Interviewer: The target is a Burkholderiales protein of the polyketide cyclase/dehydrase and lipid transport family, possibly a single domain. Its sequence is: MELVKASGIAASTVIAVGPSKATDTVYHIHPTFNKLCIELNPHSQAVEILPALQSELRLHQIESRIYEAGTGGNNCEIWLHYVAYIEWAIPPFTNEYKTYLTTANLTLRNADGKVLSRSSYSLDPVYGMGKWSSMRSKIAPAVTAIVTGFEN

The starting minibinder is: QERYIRVRKRDAIVVFRHLKERFGLSYVRTPRDGTVYFYFEDVTDEQFERAKARAREVERELQ

The predicted pose of the binder on its target:
């Protein structure tokens, strides 16, 4: 069960895959886990971040359940907190405003509130590459970073 | 009071595996420059010097 293998493999694979990168990663040494609770953030309006987070966590063999703030109680040993920032623009070859994720901050905490890890996604302000990429592809490196501690 | 070791990103996972359980590693940080910082809280000077020596040994073996 010393199985950072998935972690190491994921880090190598992520480097090969995409333009999105995790930034500002902090990882405190902590025991491994295979499930966590996601606290719903009513102030975040990134509509599809929750399914994307759960899908990416599942790739790391981590089950997750979503709880409204103030619920879940003593049933959760590990919490994922997220903050997502969105902007509006008109995508190329369209004439409607659409939202896109510009920043996502992901934080894992234990039941006592101590930070276990955190990382971020930020859209490149200069090139804007990947502006219209999927929610999953944008946050995948940051999810890997909070689980493994390493960036691509 | 910040005791840390800087490690190249390409070596970080291997160095981490060698240090995480026996050398008092507390947390790891990767700022935007791609260098990984290994922090050691509440260790003695001797423990920190051993951690540094081990990290250098591992890095040498990776070259």
């Amino acid at each position: 069960m010393e199985l950072v293998k998935a972690s190491g493999i994921a880090a190598s694979t992520v480097i090969a895959v995409g333009p999105s990168k995790a930034t500002d990663t902090v990882y405190h040494i902590h025991p491994t886990f295979n499930k966590l609770c996601i606290e719903l953030n009513p102030h975040s309006q990134a509509v599809e971040i929750l399914p994307a987070l759960q899908s990416e966590l599942r790739l790391h063999q981590i089950e997750s359940r979503i709880y409204e703030a103030g619920t879940g109680g003593n049933n959760c040993e590990i919490w994922l907190h997220y903050v997502a920032y969105i902007e509006w623009a008109i995508p190329p070859f369209t004439n409607e405003y659409k939202t896109y994720l510009t920043t996502a901050n992901l934080t894992l905490r234990n039941a006592d509130g101590k930070v276990l890890s955190r990382s971020s996604y930020s859209l490149d302000p200069v090139y804007g590459m990947g502006k219209w990429s999927s929610m999953r592809s944008k946050i995948a490196p940051a999810v890997t970073a909070i689980v493994t501690g390493f960036e691509n | 009071q910040e005791r840390y070791i800087r490690v190249r990103k390409r070596d970080a996972i291997v160095v981490f595996r060698h240090l995480k359980e026996r050398f008092g590693l507390s947390y790891v940080r990767t700022p935007r420059d791609g260098t990984v910082y290994f922090y050691f809280e509440d260790v003695t000077d001797e423990q920190f010097e051993r951690a540094k020596a081990r990290a250098r040994e591992v890095e040498r073996e990776l070259q």

Where is the site?

Designer: It covers the target's strand from Val26 to His28, the flanking loop residues, and the tail from Gly149 to Asn152. All structures and binding verdicts here come from computation, not measurement.

Interviewer: The first round mutates the binder with Ile13Val and Leu25Phe. Is this variant predicted to outperform the start?

Designer: No, it underperforms badly. Originally, Ile13 on the binder's first helix touches target Phe150, and Leu25, in a loop, rests against target Ile29. The variant has no reliable placement, and neither mutation can be blamed individually.

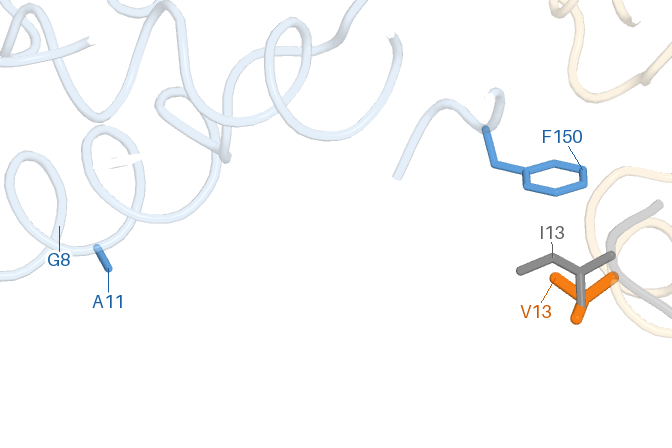
Ile13Val near target Gly8, Ala11 and Phe150, with the old side chain gray, the new one orange and target residues blue. The close-ups each come from a single predicted structure, whose polar contacts are dashed; the text counts only contacts that most of the models share.

Interviewer: Suppose Leu25Tyr and Val28Ile were present. Would predicted binding be poorer?

Designer: Yes, much poorer, with no trustworthy pose. Val28, on the binder's second strand, normally makes a backbone hydrogen bond with target Tyr27. Both replacements add bulk, which may crowd the paired strands.

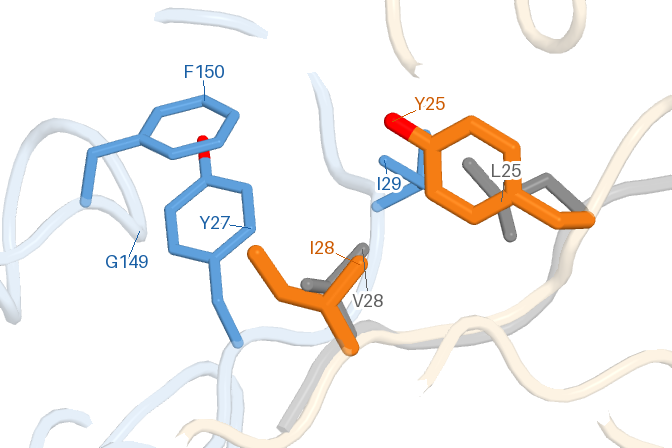
Val28Ile and Leu25Tyr with target Tyr27, Ile29, Gly149 and Phe150.

Interviewer: Should I expect Val28Ile alone to boost binding?

Designer: No, expect a decline, though a smaller one, suggesting Leu25Tyr adds harm of its own. Isoleucine keeps the same backbone groups, yet the pose is uncertain, so perhaps its extra carbon fits poorly.

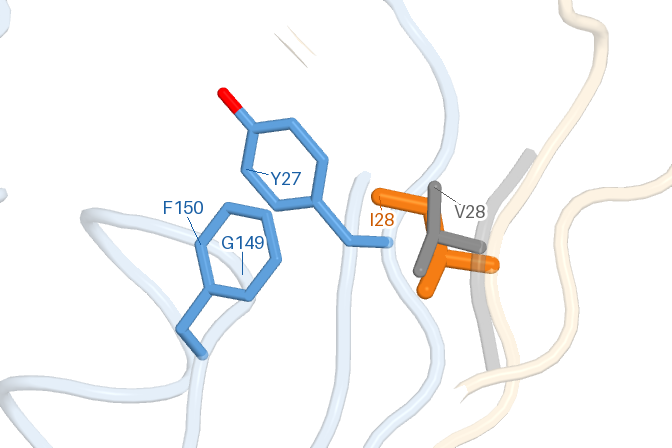
Val28Ile laid onto the earlier pose, with target Tyr27, Gly149 and Phe150.

Interviewer: Does Leu25Ser outperform the working design in the predictions?

Designer: No, it falls far short and docks unconvincingly. Small, polar serine probably cannot replace leucine's hydrophobic contact with target Ile29.

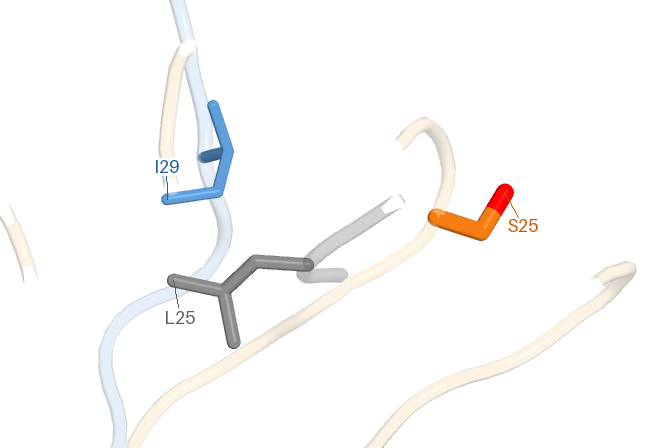
Leu25Ser laid onto the earlier pose, with target Ile29.

Interviewer: With Ser26Ala and Thr30Val, would modelled binding weaken?

Designer: Yes, sharply. In the working design, Ser26 and Thr30 pair their backbones with target Ile29 and Thr25 respectively, and Thr30 also touches target Glu151. Each mutation removes a hydroxyl, but with no dependable pose, the cause stays open.

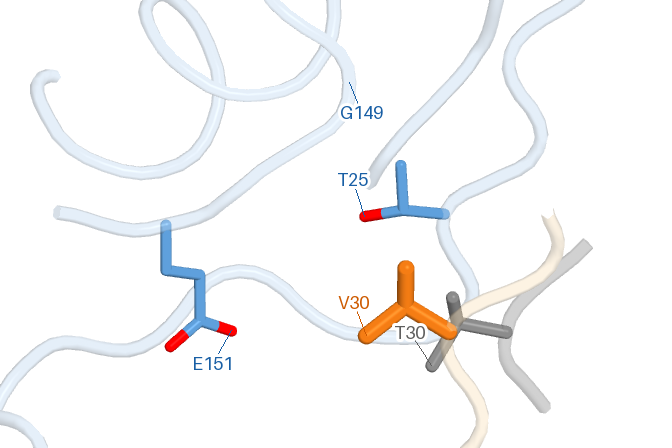
Thr30Val with target Thr25, Gly149 and Glu151.

Interviewer: Should I expect a boost from Lys9Thr with Phe16Tyr?

Designer: No, expect a decline, and an uncertain pose. On the binder's helix, Lys9 lies against target Glu151, and Phe16 against target Tyr27, Ile29 and Phe150. Losing a positive charge near glutamate could hurt, as could adding a hydroxyl among hydrophobic groups.

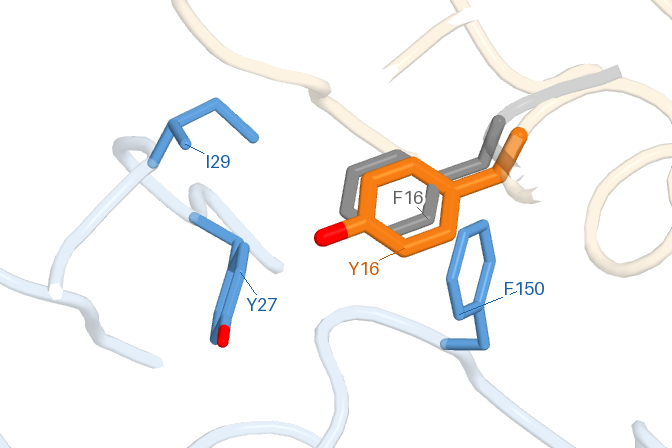
Phe16Tyr with target Tyr27, Ile29 and Phe150.

Interviewer: Is Phe16Leu predicted to beat the working design?

Designer: No, it underperforms, without settling convincingly on the target. Leucine is still hydrophobic, so that patch seems to need the size or flatness of the phenyl ring too.

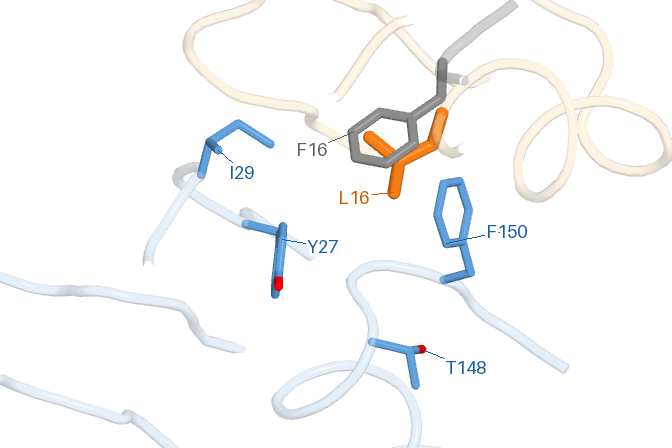
Phe16Leu with target Tyr27, Ile29, Thr148 and Phe150.

Interviewer: Suppose we had Phe16Asn and Val28Gly. Would it be a poorer binder?

Designer: Yes, the prediction is far poorer, with no credible placement. Asparagine brings a polar amide to the hydrophobic patch, while glycine may loosen the strand that pairs with target Tyr27. Either could contribute.

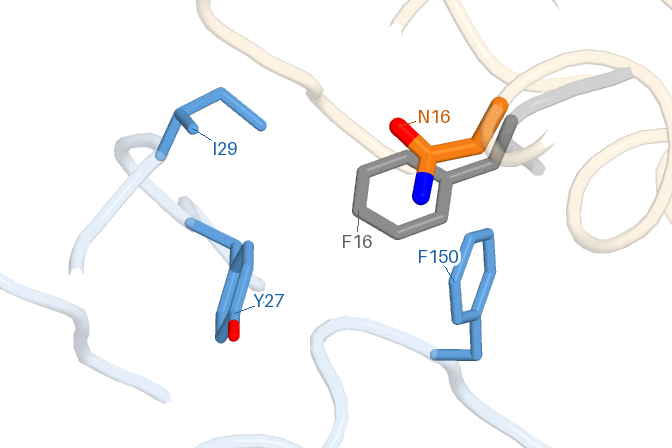
Phe16Asn laid onto the earlier pose, with target Tyr27, Ile29 and Phe150.

Interviewer: Should I expect Leu25Asn to improve binding?

Designer: No, expect a steep decline and an unreliable pose. Asparagine is roughly leucine's size, which suggests target Ile29 needs a nonpolar partner. Since the aromatic variants also fare badly, shape may matter as well.

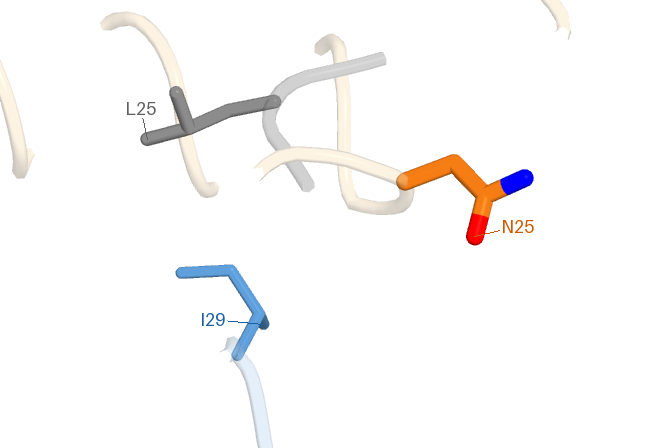
Leu25Asn laid onto the earlier pose, with target Ile29.

Interviewer: Does Arg6Lys with Thr30Trp outperform the working design?

Designer: Yes, it is predicted to, and both mutations carry forward. Trp30 keeps threonine's backbone bond to target Thr25 and its contact with Glu151. It now also packs against target Thr25, Gly149 and Phe150, and hydrogen-bonds to Gly149's backbone. The large indole plausibly bridges the target's strand and tail, although binder Lys9 loses its contact with target Glu151, and binder Ala12 its contact with Phe150. Position 6, on the binder's first strand, has no lasting target contact either way, but the mutations are not tested apart.

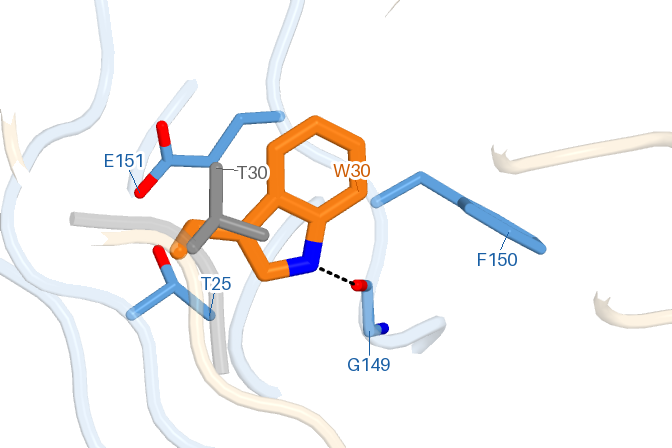
Thr30Trp with target Thr25, Gly149, Phe150 and Glu151.

Interviewer: Suppose Ile13Ala and His18Gln were added. Would predicted binding suffer?

Designer: No, it improves, and both join the working design. Ala13 still touches target Phe150, so a methyl group appears sufficient there. Position 18, on the same helix, makes no consistent target contact before or after. The contacts don't explain the gain.

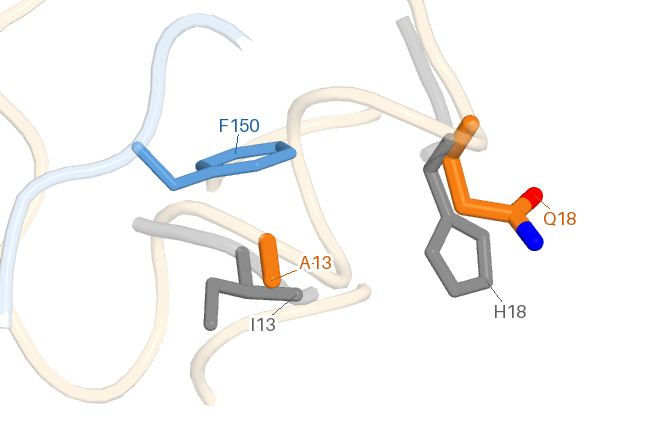
Ile13Ala and His18Gln with target Phe150.

Interviewer: Should I expect Phe16Tyr with Ser26Tyr to help?

Designer: No, expect a large decline, with no believable pose. A hydroxyl again meets the hydrophobic patch around target Ile29, and a bulky ring may disturb Ser26's backbone pairing with that residue. Their effects can't be separated.

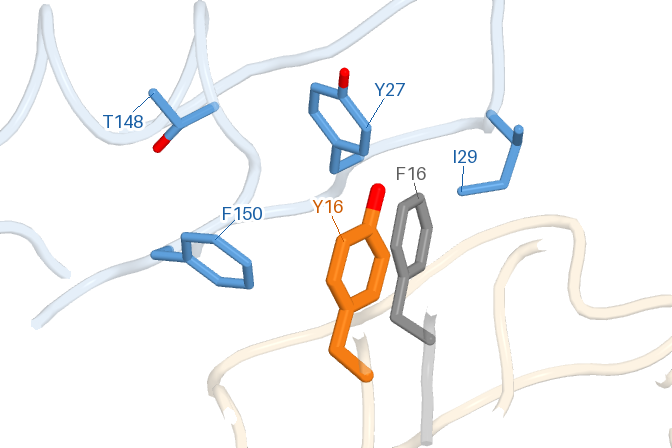
Phe16Tyr with target Tyr27, Ile29, Thr148 and Phe150.

Interviewer: Is the variant with Tyr27Phe and Arg29Ala predicted to come out ahead?

Designer: No, far behind, and its placement is doubtful. Along the pairing strand, binder Tyr27 normally lies against target His28, and binder Arg29 against target Val26. Removing the hydroxyl or the long arginine chain may weaken that side-by-side packing.

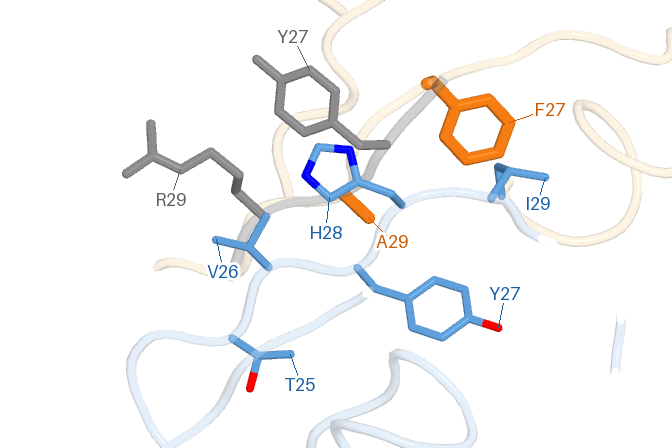
Tyr27Phe and Arg29Ala laid onto the earlier pose, with target Thr25 through Ile29.

Interviewer: Would Pro31Ala make a poorer binder?

Designer: No, a better one is predicted, and the mutation stays. Neither residue keeps contact with the target, so contacts offer no explanation. Alanine restores a backbone NH and frees the backbone, perhaps helping the strand beside Trp30 settle.

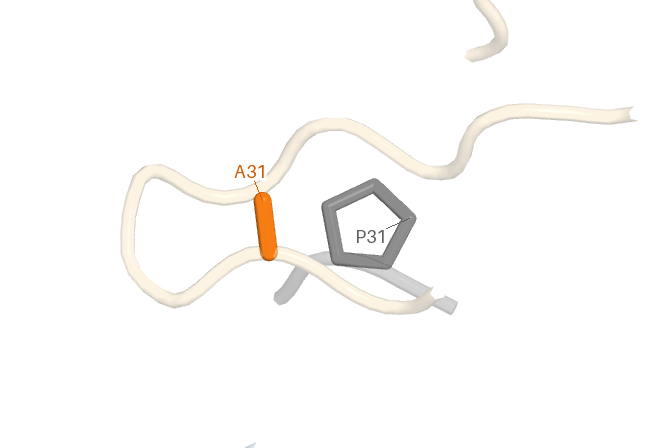
Pro31Ala, with no target residue close enough to draw.

Interviewer: Should I expect a boost from Glu21Ala and Arg32Leu?

Designer: No, expect a large drop. Both sit in binder loops, and position 21 makes no steady target contact in either form. Arg32 packs against target Asp24 and forms a salt bridge with it, whereas Leu32 touches target Thr23 instead. The lost charge pair is a likely cause, though it isn't isolated.

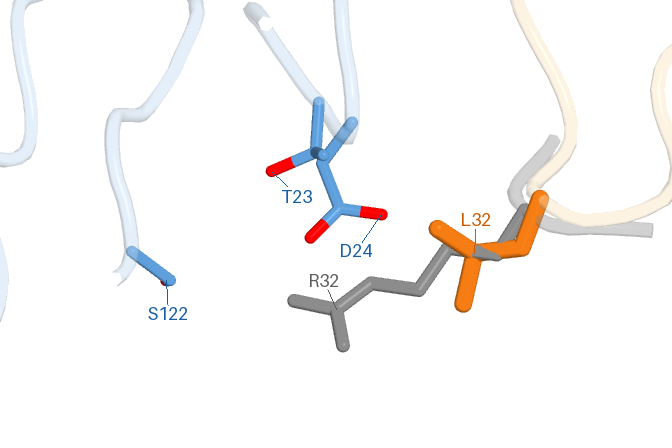
Arg32Leu with target Thr23, Asp24 and Ser122.

Interviewer: Does Lys20Tyr with Val28Pro outperform the working design in the predictions?

Designer: No, it underperforms severely and has no reliable pose. Lys20, on the helix, only grazes target Ile29. Proline lacks a backbone NH and suits strands poorly, so it may break the pairing with target Tyr27, though the tyrosine could contribute.

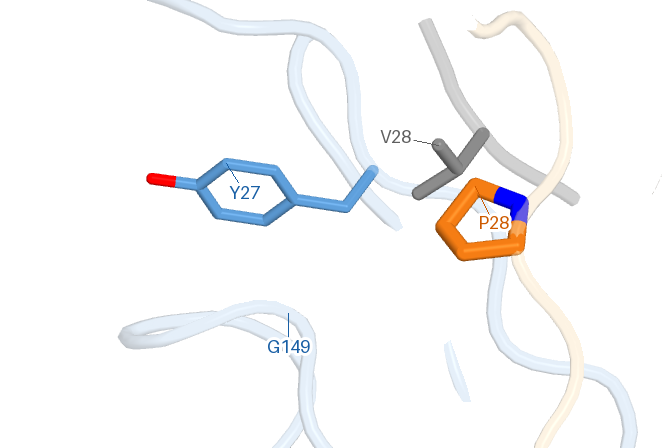
Val28Pro with target Tyr27 and Gly149.

Interviewer: Suppose Lys20Glu and Glu21Arg were present. Would modelled binding be poorer?

Designer: No, about as good as before, and the working design stands. Glu20 brushes target Ile29 as lysine does, and position 21 still has no stable contact. These charge reversals seem too peripheral to matter much.

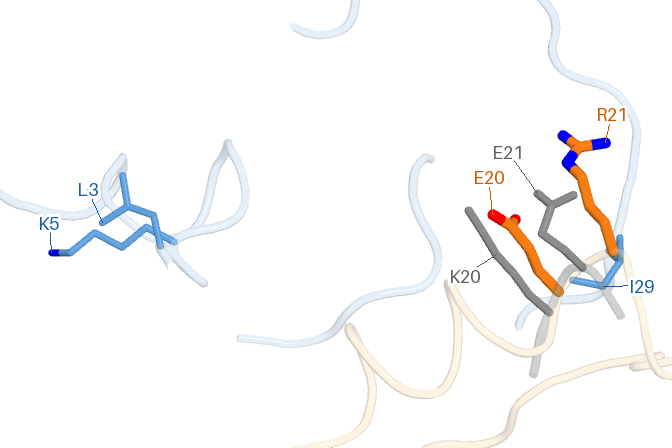
Lys20Glu and Glu21Arg with target Leu3, Lys5 and Ile29.

Interviewer: Which design is best overall?

Designer: The one carrying Arg6Lys, Ile13Ala, His18Gln, Thr30Trp and Pro31Ala. It is predicted to bind far better than the start, with a confidently modelled interface. Its sequence is: QERYIKVRKRDAAVVFRQLKERFGLSYVRWARDGTVYFYFEDVTDEQFERAKARAREVERELQ

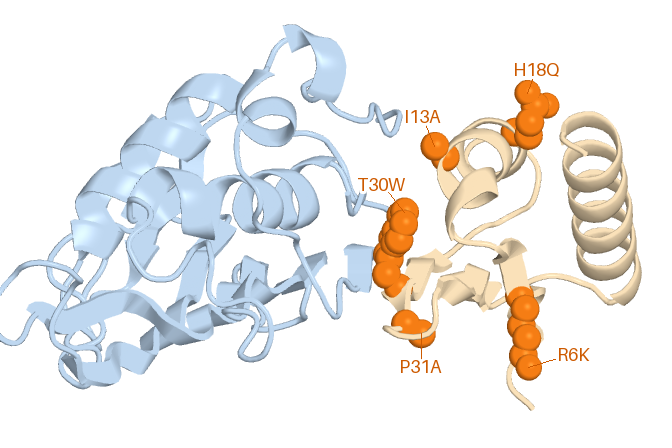
The final complex, target pale blue and binder pale orange, with side chains that differ from the start as orange spheres.

Interviewer: What does this target want from a binder?

Designer: The predictions favor a strand whose Ser26, Val28 and Trp30 pair their backbones with target Ile29, Tyr27 and Thr25. Between them, binder Tyr27 and Arg29 cover target His28 and Val26. Hydrophobic side chains complete the fit: Phe16 against target Tyr27 and Ile29, Leu25 against Ile29, and a small Ala13 against Phe150. The best design holds the target's tail with Trp30's indole and a hydrogen bond from Lys9 to the backbone of Asn152, while a positive Arg32 meets target Asp24.

The predictions favor alanine over proline at binder position 31. They argue against polar side chains at 16 or 25, leucine at 16 and isoleucine at 28. On evidence from paired mutations only, they also discourage aromatics at 25, glycine or proline at 28, and losing the charge at 32.